# Mutating an antibody Fv against a glutaredoxin domain

Target, a glutaredoxin domain-containing protein from Eubacteriales: MGDYHVTLFVSPWNKTGCDEAKDFLENRGIQYVEKNTQDHGARGELIKKTGGLDTPTLVVNGHTVVGYLPNKWEHLLSEEPLELT

Starting Fv: VH: DVQLQESGPSLVKPSQTLSLTCSVTGDTSSSLSWSWIRKFPGNRLEYMGYVTSSGKAYYNPSLKSRISITRDTSKNQYYLDLNSVTTEDTATYYCANLGGQYWGQGTLVTVSA VL: DIVLTQSPATLSVTPGNSVSLSCRASQSVSSNLHWYQQKSHESPRLLIKFATRLMSGIPSRFSGSGSGTDFTLSINSVETEDFGMYFCQQGYTRNRTFGGGTKLEIK

Co-folded model of the target and the binder:
């Protein structure tokens, strides 16, 4: 069983929403990997997961939430993820 | 309207434990994490560690054996304990939220015999 | 640990001129790089979050750029109130670290 982690997909065309998402995670001390959809690999991954390019998109332990939805984000992060260190 | 205030002794003898309190007033989310930072003579900043809303703390490895950061949610207070201090621990100590938007005024602690 | 190297250590400038301050990380911190100003006898003040986001109340003459390992804080037309210390800080890892600082002083 491998460790799980948090991934946040961001893009420059929704800077306000993506900044809110980063603030949410940072202020709570949540470790995450940021993927910017200007990178072709990240862009392709997001399309595969969601069928689109909407950002921010949060992935926690395989569960994907499109959009900054703080109540849903809080719920998903209430599970204690395995540490990646 | 968020205000942080450090309190505690300004002078501590070597080998003793330095204990500081951060009192937070104003409208803050209970989900925030809170940190301690210190500034040495010569303007060098060191991030000491932080405590999350669940009470889990994370420490600078250089301090790991000597540091404890804890919280009392009912009082909205956050505590720093640094054991076995030496003169090299003389610094201005700040509390801040983890995101860095709110800072206390800082308190100078001198470690001297 | 991620080491942040700020350069130059001291930067002397005549008010009205523009400057750039460098922060280089020993490994990628993605966009999780923040800039603080600290004047004598004051607490640090957050200027820029996540490399490029100017905080509310910070003058528009301040701007930030970069990602990964190479970051820049720019001040267009330095004013006398801007003199002091500038620090970068990474929040990418749990062991958050500061750079050594750049002192901005009057020429």
């Amino acid at each position: 069983m491998g460790d799980y982690h948090v991934t946040l997909f961001v893009s420059p065309w929704n800077k306000t929403g993506c900044d809110e998402a980063k603030d949410f995670l940072e202020n709570r001390g949540i470790q995450y990997v940021e993927k910017n959809t200007q990178d072709h690999g990240a862009r392709g991954e997001l399309i595969k997961k969601t069928g689109g390019l909407d950002t921010p998109t949060l992935v926690v332990n395989g569960h994907t939430v499109v959009g900054y939805l703080p109540n849903k984000w809080e719920h998903l992060l209430s599970e204690e993820p395995l540490e990646l260190t | 309207d968020v205000q942080l205030q450090e309190s505690g002794p300004s002078l501590v003898k070597p080998s003793q434990t330095l204990s500081l309190t951060c009192s937070v007033t104003g409208d803050t989310s209970s989900s925030l994490s809170w940190s301690w930072i210190r500034k040495f003579p010569g303007n060098r900043l060191e991030y000491m560690g932080y405590v999350t809303s669940s009470g889990k703390a994370y420490y600078n490895p250089s301090l790991k054996s000597r540091i404890s950061i804890t919280r009392d949610t009912s009082k909205n207070q956050y505590y720093l304990d640094l054991n076995s201090v030496t003169t090299e621990d003389t610094a201005t100590y700040y509390c801040a939220n983890l995101g860095g938007q709110y800072w206390g005024q800082g308190t100078l602690v001198t470690v001297s015999a | 640990d991620i080491v942040l190297t700020q350069s130059p250590a001291t930067l002397s400038v005549t008010p009205g001129n523009s400057v750039s301050l460098s922060c280089r990380a020993s490994q990628s911190v993605s966009s999780n790089l923040h800039w603080y100003q600290q004047k004598s006898h004051e607490s640090p003040r957050l200027l820029i979050k996540f490399a490029t986001r100017l905080m509310s109340g910070i003058p528009s003459r301040f701007s930030g750029s970069g990602s990964g390992t190479d970051f820049t804080l720019s001040i267009n037309s330095v004013e006398t109130e801007d003199f002091g210390m500038y620090f970068c800080q990474q929040g990418y890892t749990r062991n958050r670290t500061f750079g050594g600082g750049t002192k901005l002083e009057i020429k």

Antibody residues are marked HC (heavy chain) or LC (light chain) and numbered sequentially along each chain. Unmarked residues belong to the target.

The site centers on a helical surface bearing acidic D19, D23 and E26 alongside K22, N27 and R28, and extends over a loop containing G29 and Q31 to the strand residue E34. Initially, CDR-H1 meets N27 and R28, while the light chain engages the acidic residues, K22 and Q31.

Every structure here, like every gain, loss or tie, is a computational estimate rather than a measurement. Each candidate is built from and compared with the template, the best design so far.

## Candidate 1

Q: What do HC S31T and LC G91D do to the starting design?

A: The candidate ranks far worse. HC S31 hydrogen-bonds to R28 in the template, and LC G91 grazes E26. An aspartate there might repel E26, but the mutant has no reliable pose to support that explanation.

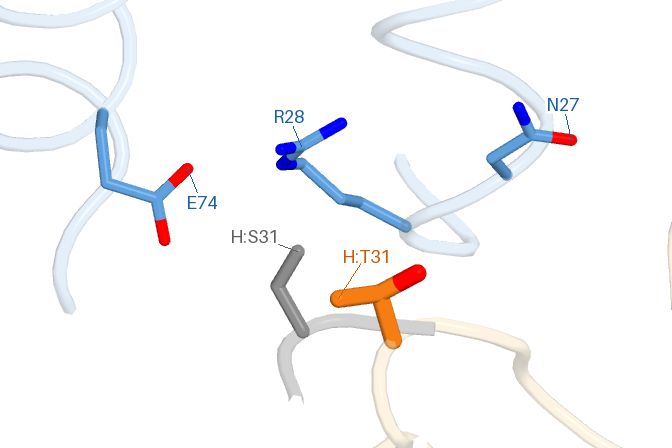
HC S31T near target N27, R28 and E74, with the old side chain gray, the new one orange and target residues blue. The close-ups each come from a single predicted structure, whose polar contacts are dashed; the text counts only contacts that most of the models share.

## Candidate 2

Q: How does the combination of HC Y50R, HC L98I and LC K49N fare?

A: It is predicted to bind much more weakly. The original residues make only glancing contacts: HC Y50 with G29 and Q31, HC L98 with E26, N27 and G29, and LC K49 with D23 and E26. These do not explain the drop, and the mutant's placement is uncertain.

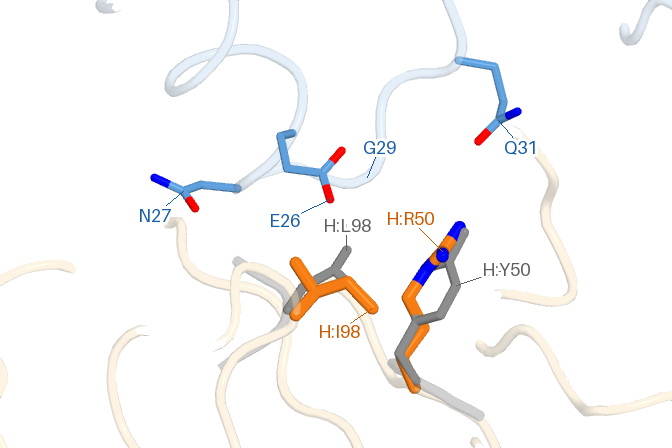
HC L98I and HC Y50R overlaid on the template's pose, with target E26, N27, G29 and Q31.

## Candidate 3

Q: What follows from HC S33A with HC Q101S?

A: The pair is expected to enhance affinity, and this candidate becomes the template. In CDR-H1, alanine keeps the backbone hydrogen bond with N27 and trades serine's bond to the R28 backbone for packing against R28, suggesting that the hydroxyl is dispensable. HC S101 gives up faint contacts with D23 and N27.

Elsewhere, salt bridges form from LC K49 to D23 and from LC R53 to D19, although LC R53 also nears the like-charged K15. Neither mutation can be credited alone.

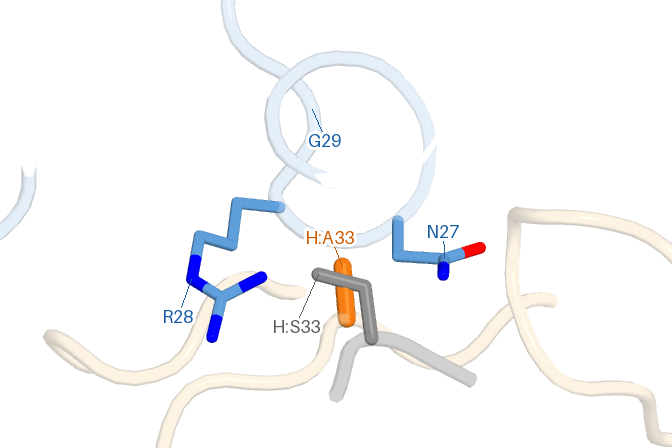
HC S33A beside target N27, R28 and G29.

## Candidate 4

Q: Where do HC G99S and LC R96N leave the design?

A: It is a poorer predicted binder. HC S99 in CDR-H3 adds hydrogen bonding and packing with N27, but LC N96 in CDR-L3 loses arginine's salt bridge to E26 and finds no lasting replacement. The shorter, neutral side chain may cost more at E26 than serine gains at N27.

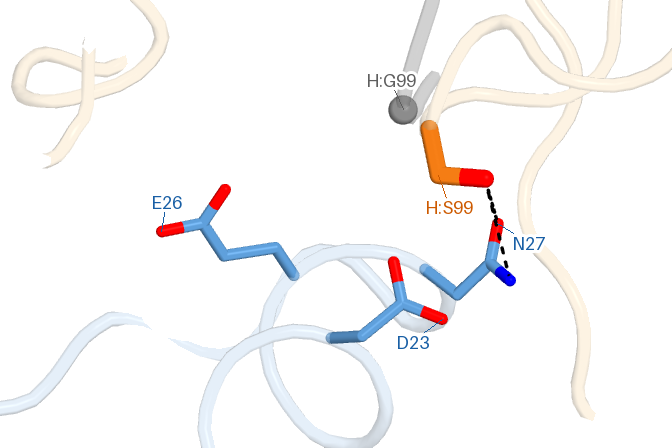
HC G99S with target D23, E26 and N27.

## Candidate 5

Q: What is the effect of HC S29V, HC Y58H and LC R96Y?

A: The candidate is predicted to bind more tightly, and all three mutations carry forward. LC Y96 replaces the salt bridge to E26 with a hydrogen bond and packing, so a neutral side chain with enough reach appears able to serve this glutamate. Neither new heavy-chain residue contacts the target steadily.

The pose also shifts: HC T52 settles against G29 and HC S53 bonds to the R28 backbone, while HC S31 loses hydrogen bonds to R28 and E74, and LC S31 to E34. The gain may reflect this whole rearrangement.

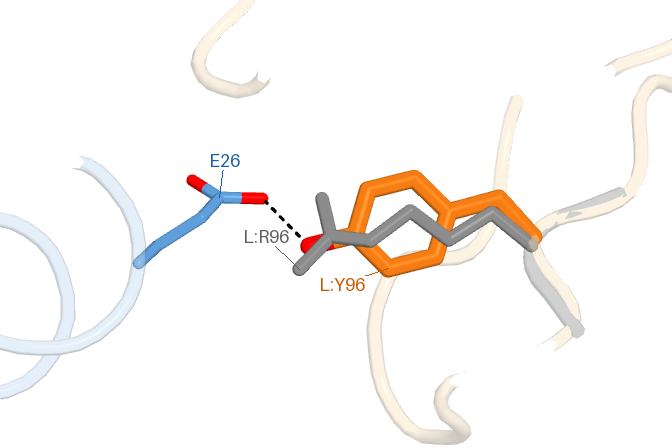
LC R96Y at target E26, with the earlier binder overlaid on the new pose.

## Candidate 6

Q: How do HC G99E and LC N32T affect predicted affinity?

A: They are expected to reduce it sharply. LC N32 in CDR-L1 hydrogen-bonds to K22 and E34, which threonine may be too short to span. Glutamate at HC 99 could also bring negative charge close to E26. Both ideas are inferences, since no dependable pose emerges.

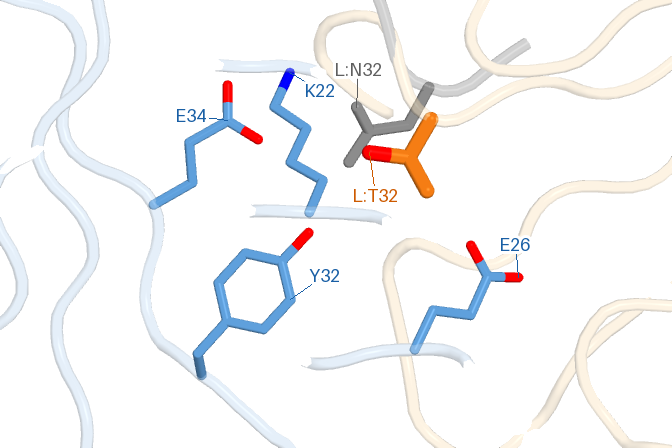
LC N32T among target K22, E26, Y32 and E34.

## Candidate 7

Q: What happens with HC L32N and LC Y96R?

A: The candidate ranks worse. HC N32 retains little of leucine's packing against N27. Arginine at LC 96 restores its salt bridge to E26, but LC K49 loses its own bridge to that residue, and LC N32 its bond to K22. The result fits a preference for tyrosine at LC 96, though the lost leucine could also account for it.

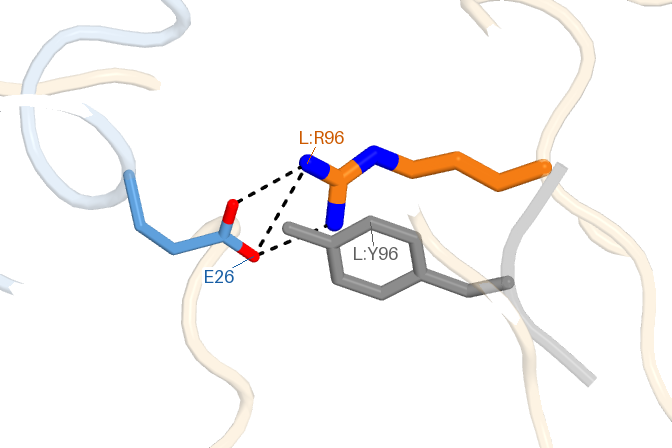
LC Y96R facing target E26.

## Candidate 8

Q: How does a candidate carrying HC L32I and LC R53F compare?

A: It is expected to be a much weaker binder, and cannot be placed with confidence. Phenylalanine cannot reproduce the salt bridge from LC R53 in CDR-L2 to D23. Isoleucine branches nearer the backbone than leucine and may fit less well against N27.

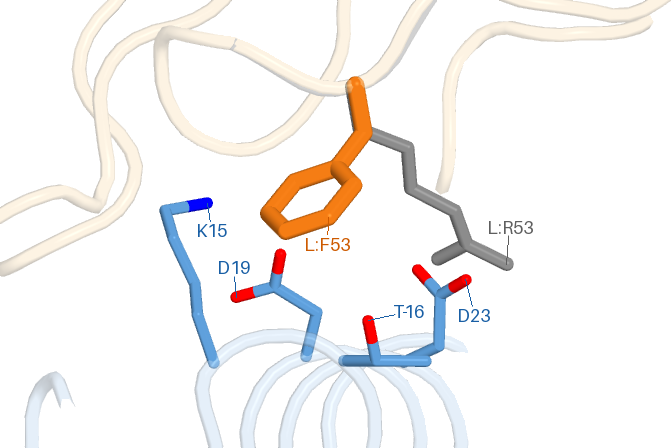
LC R53F superimposed on the template's pose, near target K15, T16, D19 and D23.

## Candidate 9

Q: What comes of pairing HC A33W with LC R53N?

A: The result is a far poorer predicted binder, with no trustworthy pose. HC A33 lies close enough to bond backbone to backbone with N27, probably leaving little room for tryptophan. Asparagine at LC 53 also removes a charge that pairs with D23.

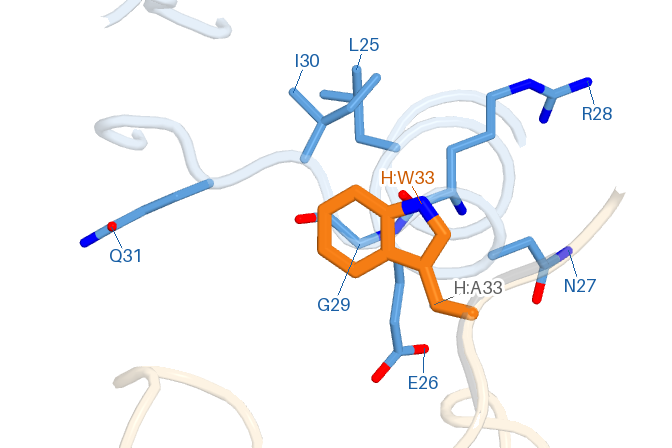
HC A33W overlaid on the template's pose, beside target residues L25 through Q31.

## Candidate 10

Q: How does the design respond to HC T52D and HC L98K?

A: It ranks about the same, so the template stays. HC D52 rests against G29 as threonine does, while HC K98 packs against G29 instead of leucine's partner, E26. Both positions seem to tolerate charge, at least together, although opposing effects could be cancelling.

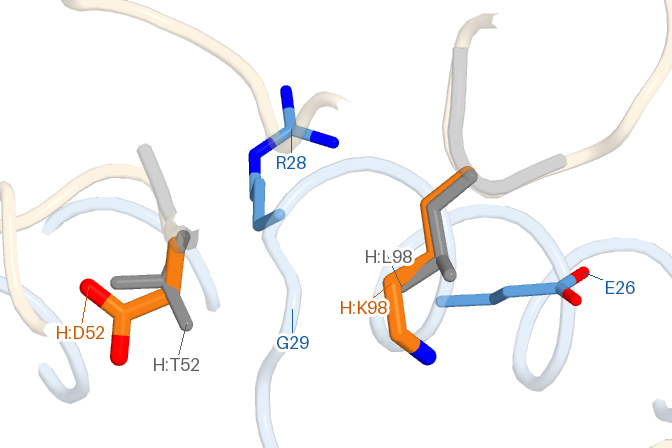
HC T52D and HC L98K with target E26, R28 and G29.

## Candidate 11

Q: What is predicted for HC A33H plus HC N97S?

A: Binding is expected to be much weaker. HC N97 only brushes N27, whereas HC A33 sits directly against N27 and R28. The mutant's pose is unresolved, but histidine, like tryptophan, may crowd this close approach. Neither larger residue is tested alone.

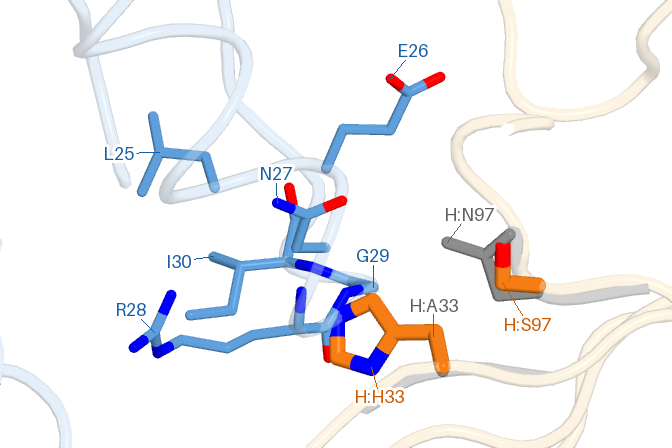
HC A33H and HC N97S set on the template's pose, with target residues L25 through I30.

## Candidate 12

Q: What if CDR-H3 takes HC N97Y, HC L98K and HC G99R together?

A: The candidate ranks far worse and yields no convincing pose. In the template, HC L98 packs against E26 while its neighbors only skim the helix. Because HC L98K also appears in the neutral candidate 10, suspicion falls more on the bulky tyrosine and arginine, which may not fit.

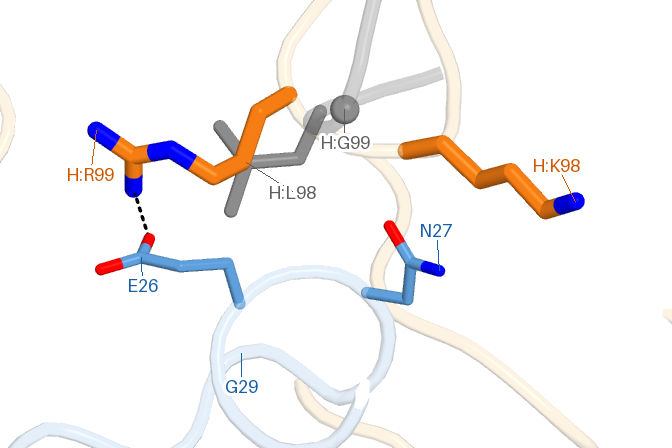
HC L98K and HC G99R near target E26, N27 and G29.

## Candidate 13

Q: How do HC L32Y, HC S53E and LC K49L perform?

A: They are expected to reduce affinity greatly. Leucine cannot keep the salt bridges from framework residue LC K49 to D23 and E26. The larger heavy-chain residues might also disturb the packing of HC L32 on N27 and the bonds from HC S53 to the R28 backbone. The new arrangement is too uncertain to separate these causes.

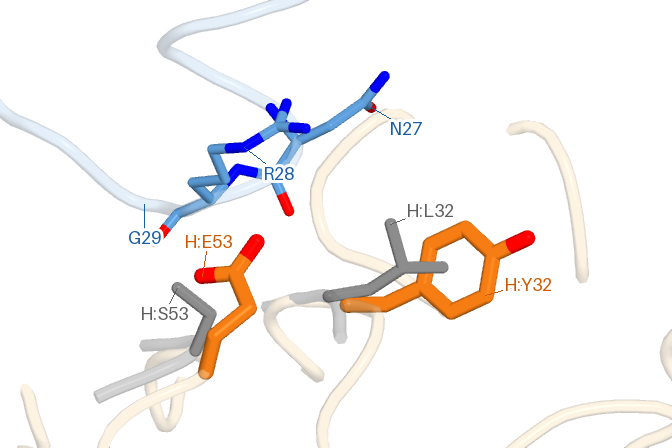
HC S53E and HC L32Y overlaid on the template's pose, with target N27, R28 and G29.

## Candidate 14

Q: What results from HC S53T and LC S30N?

A: The candidate is expected to be a stronger binder and becomes the template. Both mutations preserve contacts: HC T53 in CDR-H2 retains a hydroxyl and its bonding and packing with R28, and LC N30 still hydrogen-bonds to E34.

Elsewhere, HC Y50 now packs against G29, HC H58 bonds to Q31 and LC R94 leans on E26, while HC A33 loses its R28 packing. The benefit may therefore come from a subtle reseating of the interface.

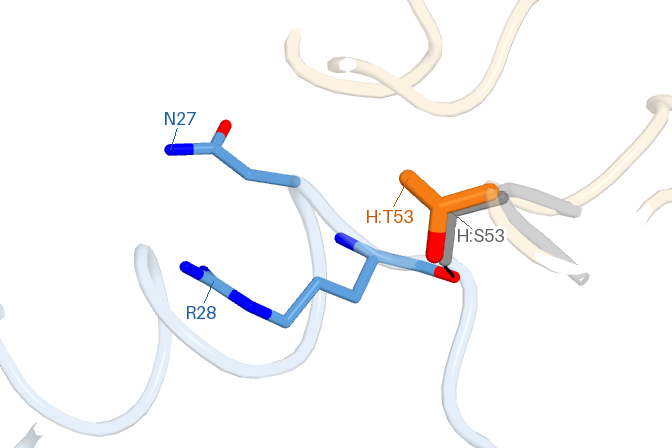
HC S53T beside target N27 and R28.

## Candidate 15

Q: Where does a candidate with HC Y50F and HC S54L rank?

A: It ranks far worse. HC F50 still lies against G29, but HC L54 exchanges serine's packing and hydrogen bond at M1 for packing against S78. The bond from HC H58 to Q31 disappears, as does packing on E26 by HC L98 and LC R94. Each mutation removes a hydroxyl from CDR-H2, and either loss could matter.

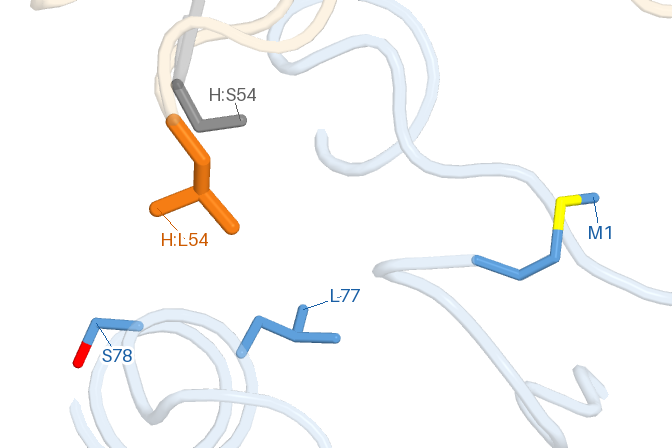
HC S54L with target M1, L77 and S78.

## Candidate 16

Q: What do HC L32I, HC Y50W and HC G99T do together?

A: They make a much poorer predicted binder. HC T99 gains packing on the helix and a hydrogen bond to N27, but HC I32 and HC W50 keep only faint contact with the target. E26 loses its salt bridge with LC K49 and its packing with HC L98 and LC R94. As in candidate 4, new contacts at HC 99 apparently fail to offset losses elsewhere.

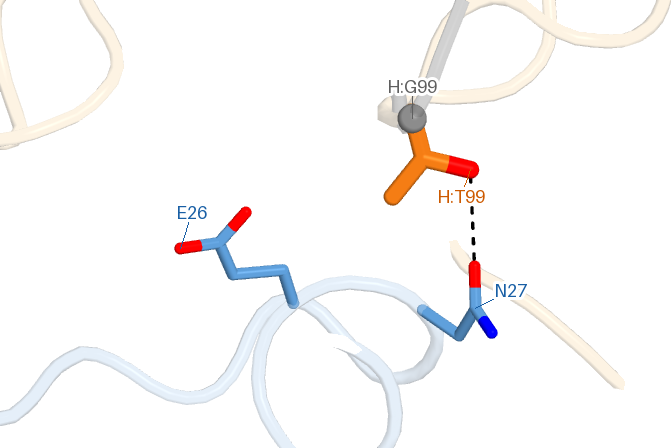
HC G99T next to target E26 and N27.

## Candidate 17

Q: What is the outcome of HC L32P, LC S31T and LC Y96W?

A: The candidate is predicted to bind far more weakly, with no well-defined pose. Proline could distort CDR-H1 beside N27, tryptophan lacks the hydroxyl that LC Y96 offers E26, and threonine might alter the bond from LC S31 to K22. Any of these could contribute.

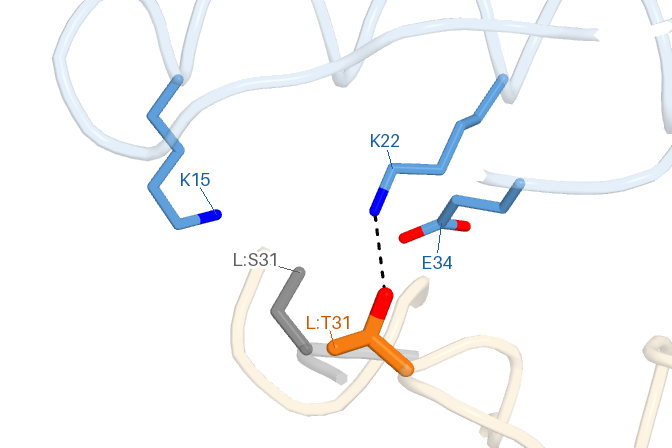
LC S31T near target K15, K22 and E34.

## Candidate 18

Q: How does the set HC Y50R, HC S54T and LC R94S turn out?

A: It is expected to reduce affinity markedly. HC R50 merely grazes G29 and Q31, and HC T54 loses the M1 contact despite keeping a hydroxyl. LC S94 still touches Q31 but gives up arginine's packing on E26 and its bond to the I30 backbone, plausibly because serine is too short.

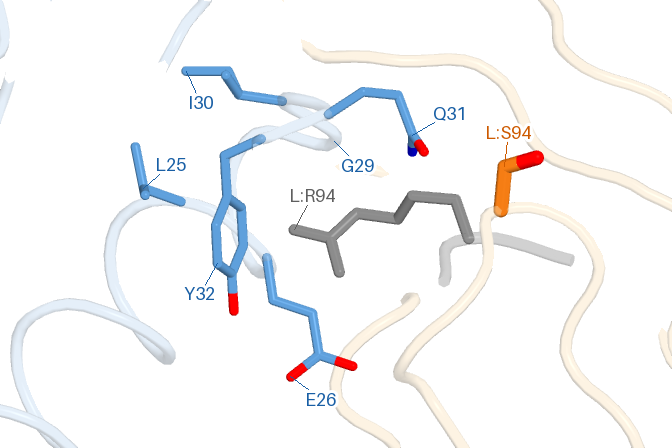
LC R94S with target L25, E26 and G29 through Y32.

## The final design

The best design is candidate 14: VH: DVQLQESGPSLVKPSQTLSLTCSVTGDTVSSLAWSWIRKFPGNRLEYMGYVTTSGKAHYNPSLKSRISITRDTSKNQYYLDLNSVTTEDTATYYCANLGGSYWGQGTLVTVSA VL: DIVLTQSPATLSVTPGNSVSLSCRASQSVNSNLHWYQQKSHESPRLLIKFATRLMSGIPSRFSGSGSGTDFTLSINSVETEDFGMYFCQQGYTRNYTFGGGTKLEIK

It ranks far better than the start and carries HC S29V, HC S33A, HC S53T, HC Y58H, HC Q101S, LC S30N and LC R96Y. Its interface is predicted with confidence.

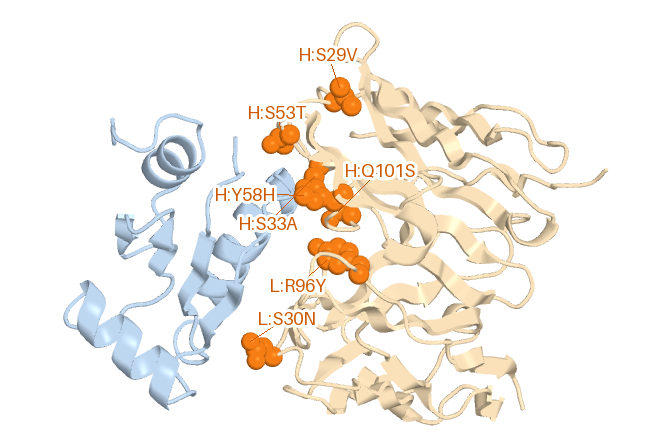
The final complex, with the target pale blue, the binder pale orange and side chains that differ from the start as orange spheres.

## What this target wants

Since every candidate combines mutations, preferences at single positions are inferences.

Along the acidic helix, the predictions favor positive side chains at LC 49 and LC 53 for D23, with LC K49 also reaching E26 and aromatic LC F50 lying across D19, K22 and D23. Around E26, they favor tyrosine at LC 96 and a long arginine at LC 94. Compact polar residues, LC N30, LC S31 and LC N32, supply hydrogen bonds to the K22 and E34 patch.

From N27 to G29, the preferred fit is close and relies on the target's backbone. It uses leucine at HC 32, a small alanine at HC 33, tyrosine at HC 50 and a small hydroxyl-bearing residue at HC 53. HC S54, HC K56 and HC H58 extend the interface to M1, D3 and Q31, respectively, while HC 52 and HC 98 appear more tolerant of change.

The predictions disfavor combinations that put bulk at HC 33, replace HC L32, HC Y50 or HC G99, or strip the positive charges facing D23. They favor modest changes that preserve the network around E26 and the close backbone approach to N27 and R28.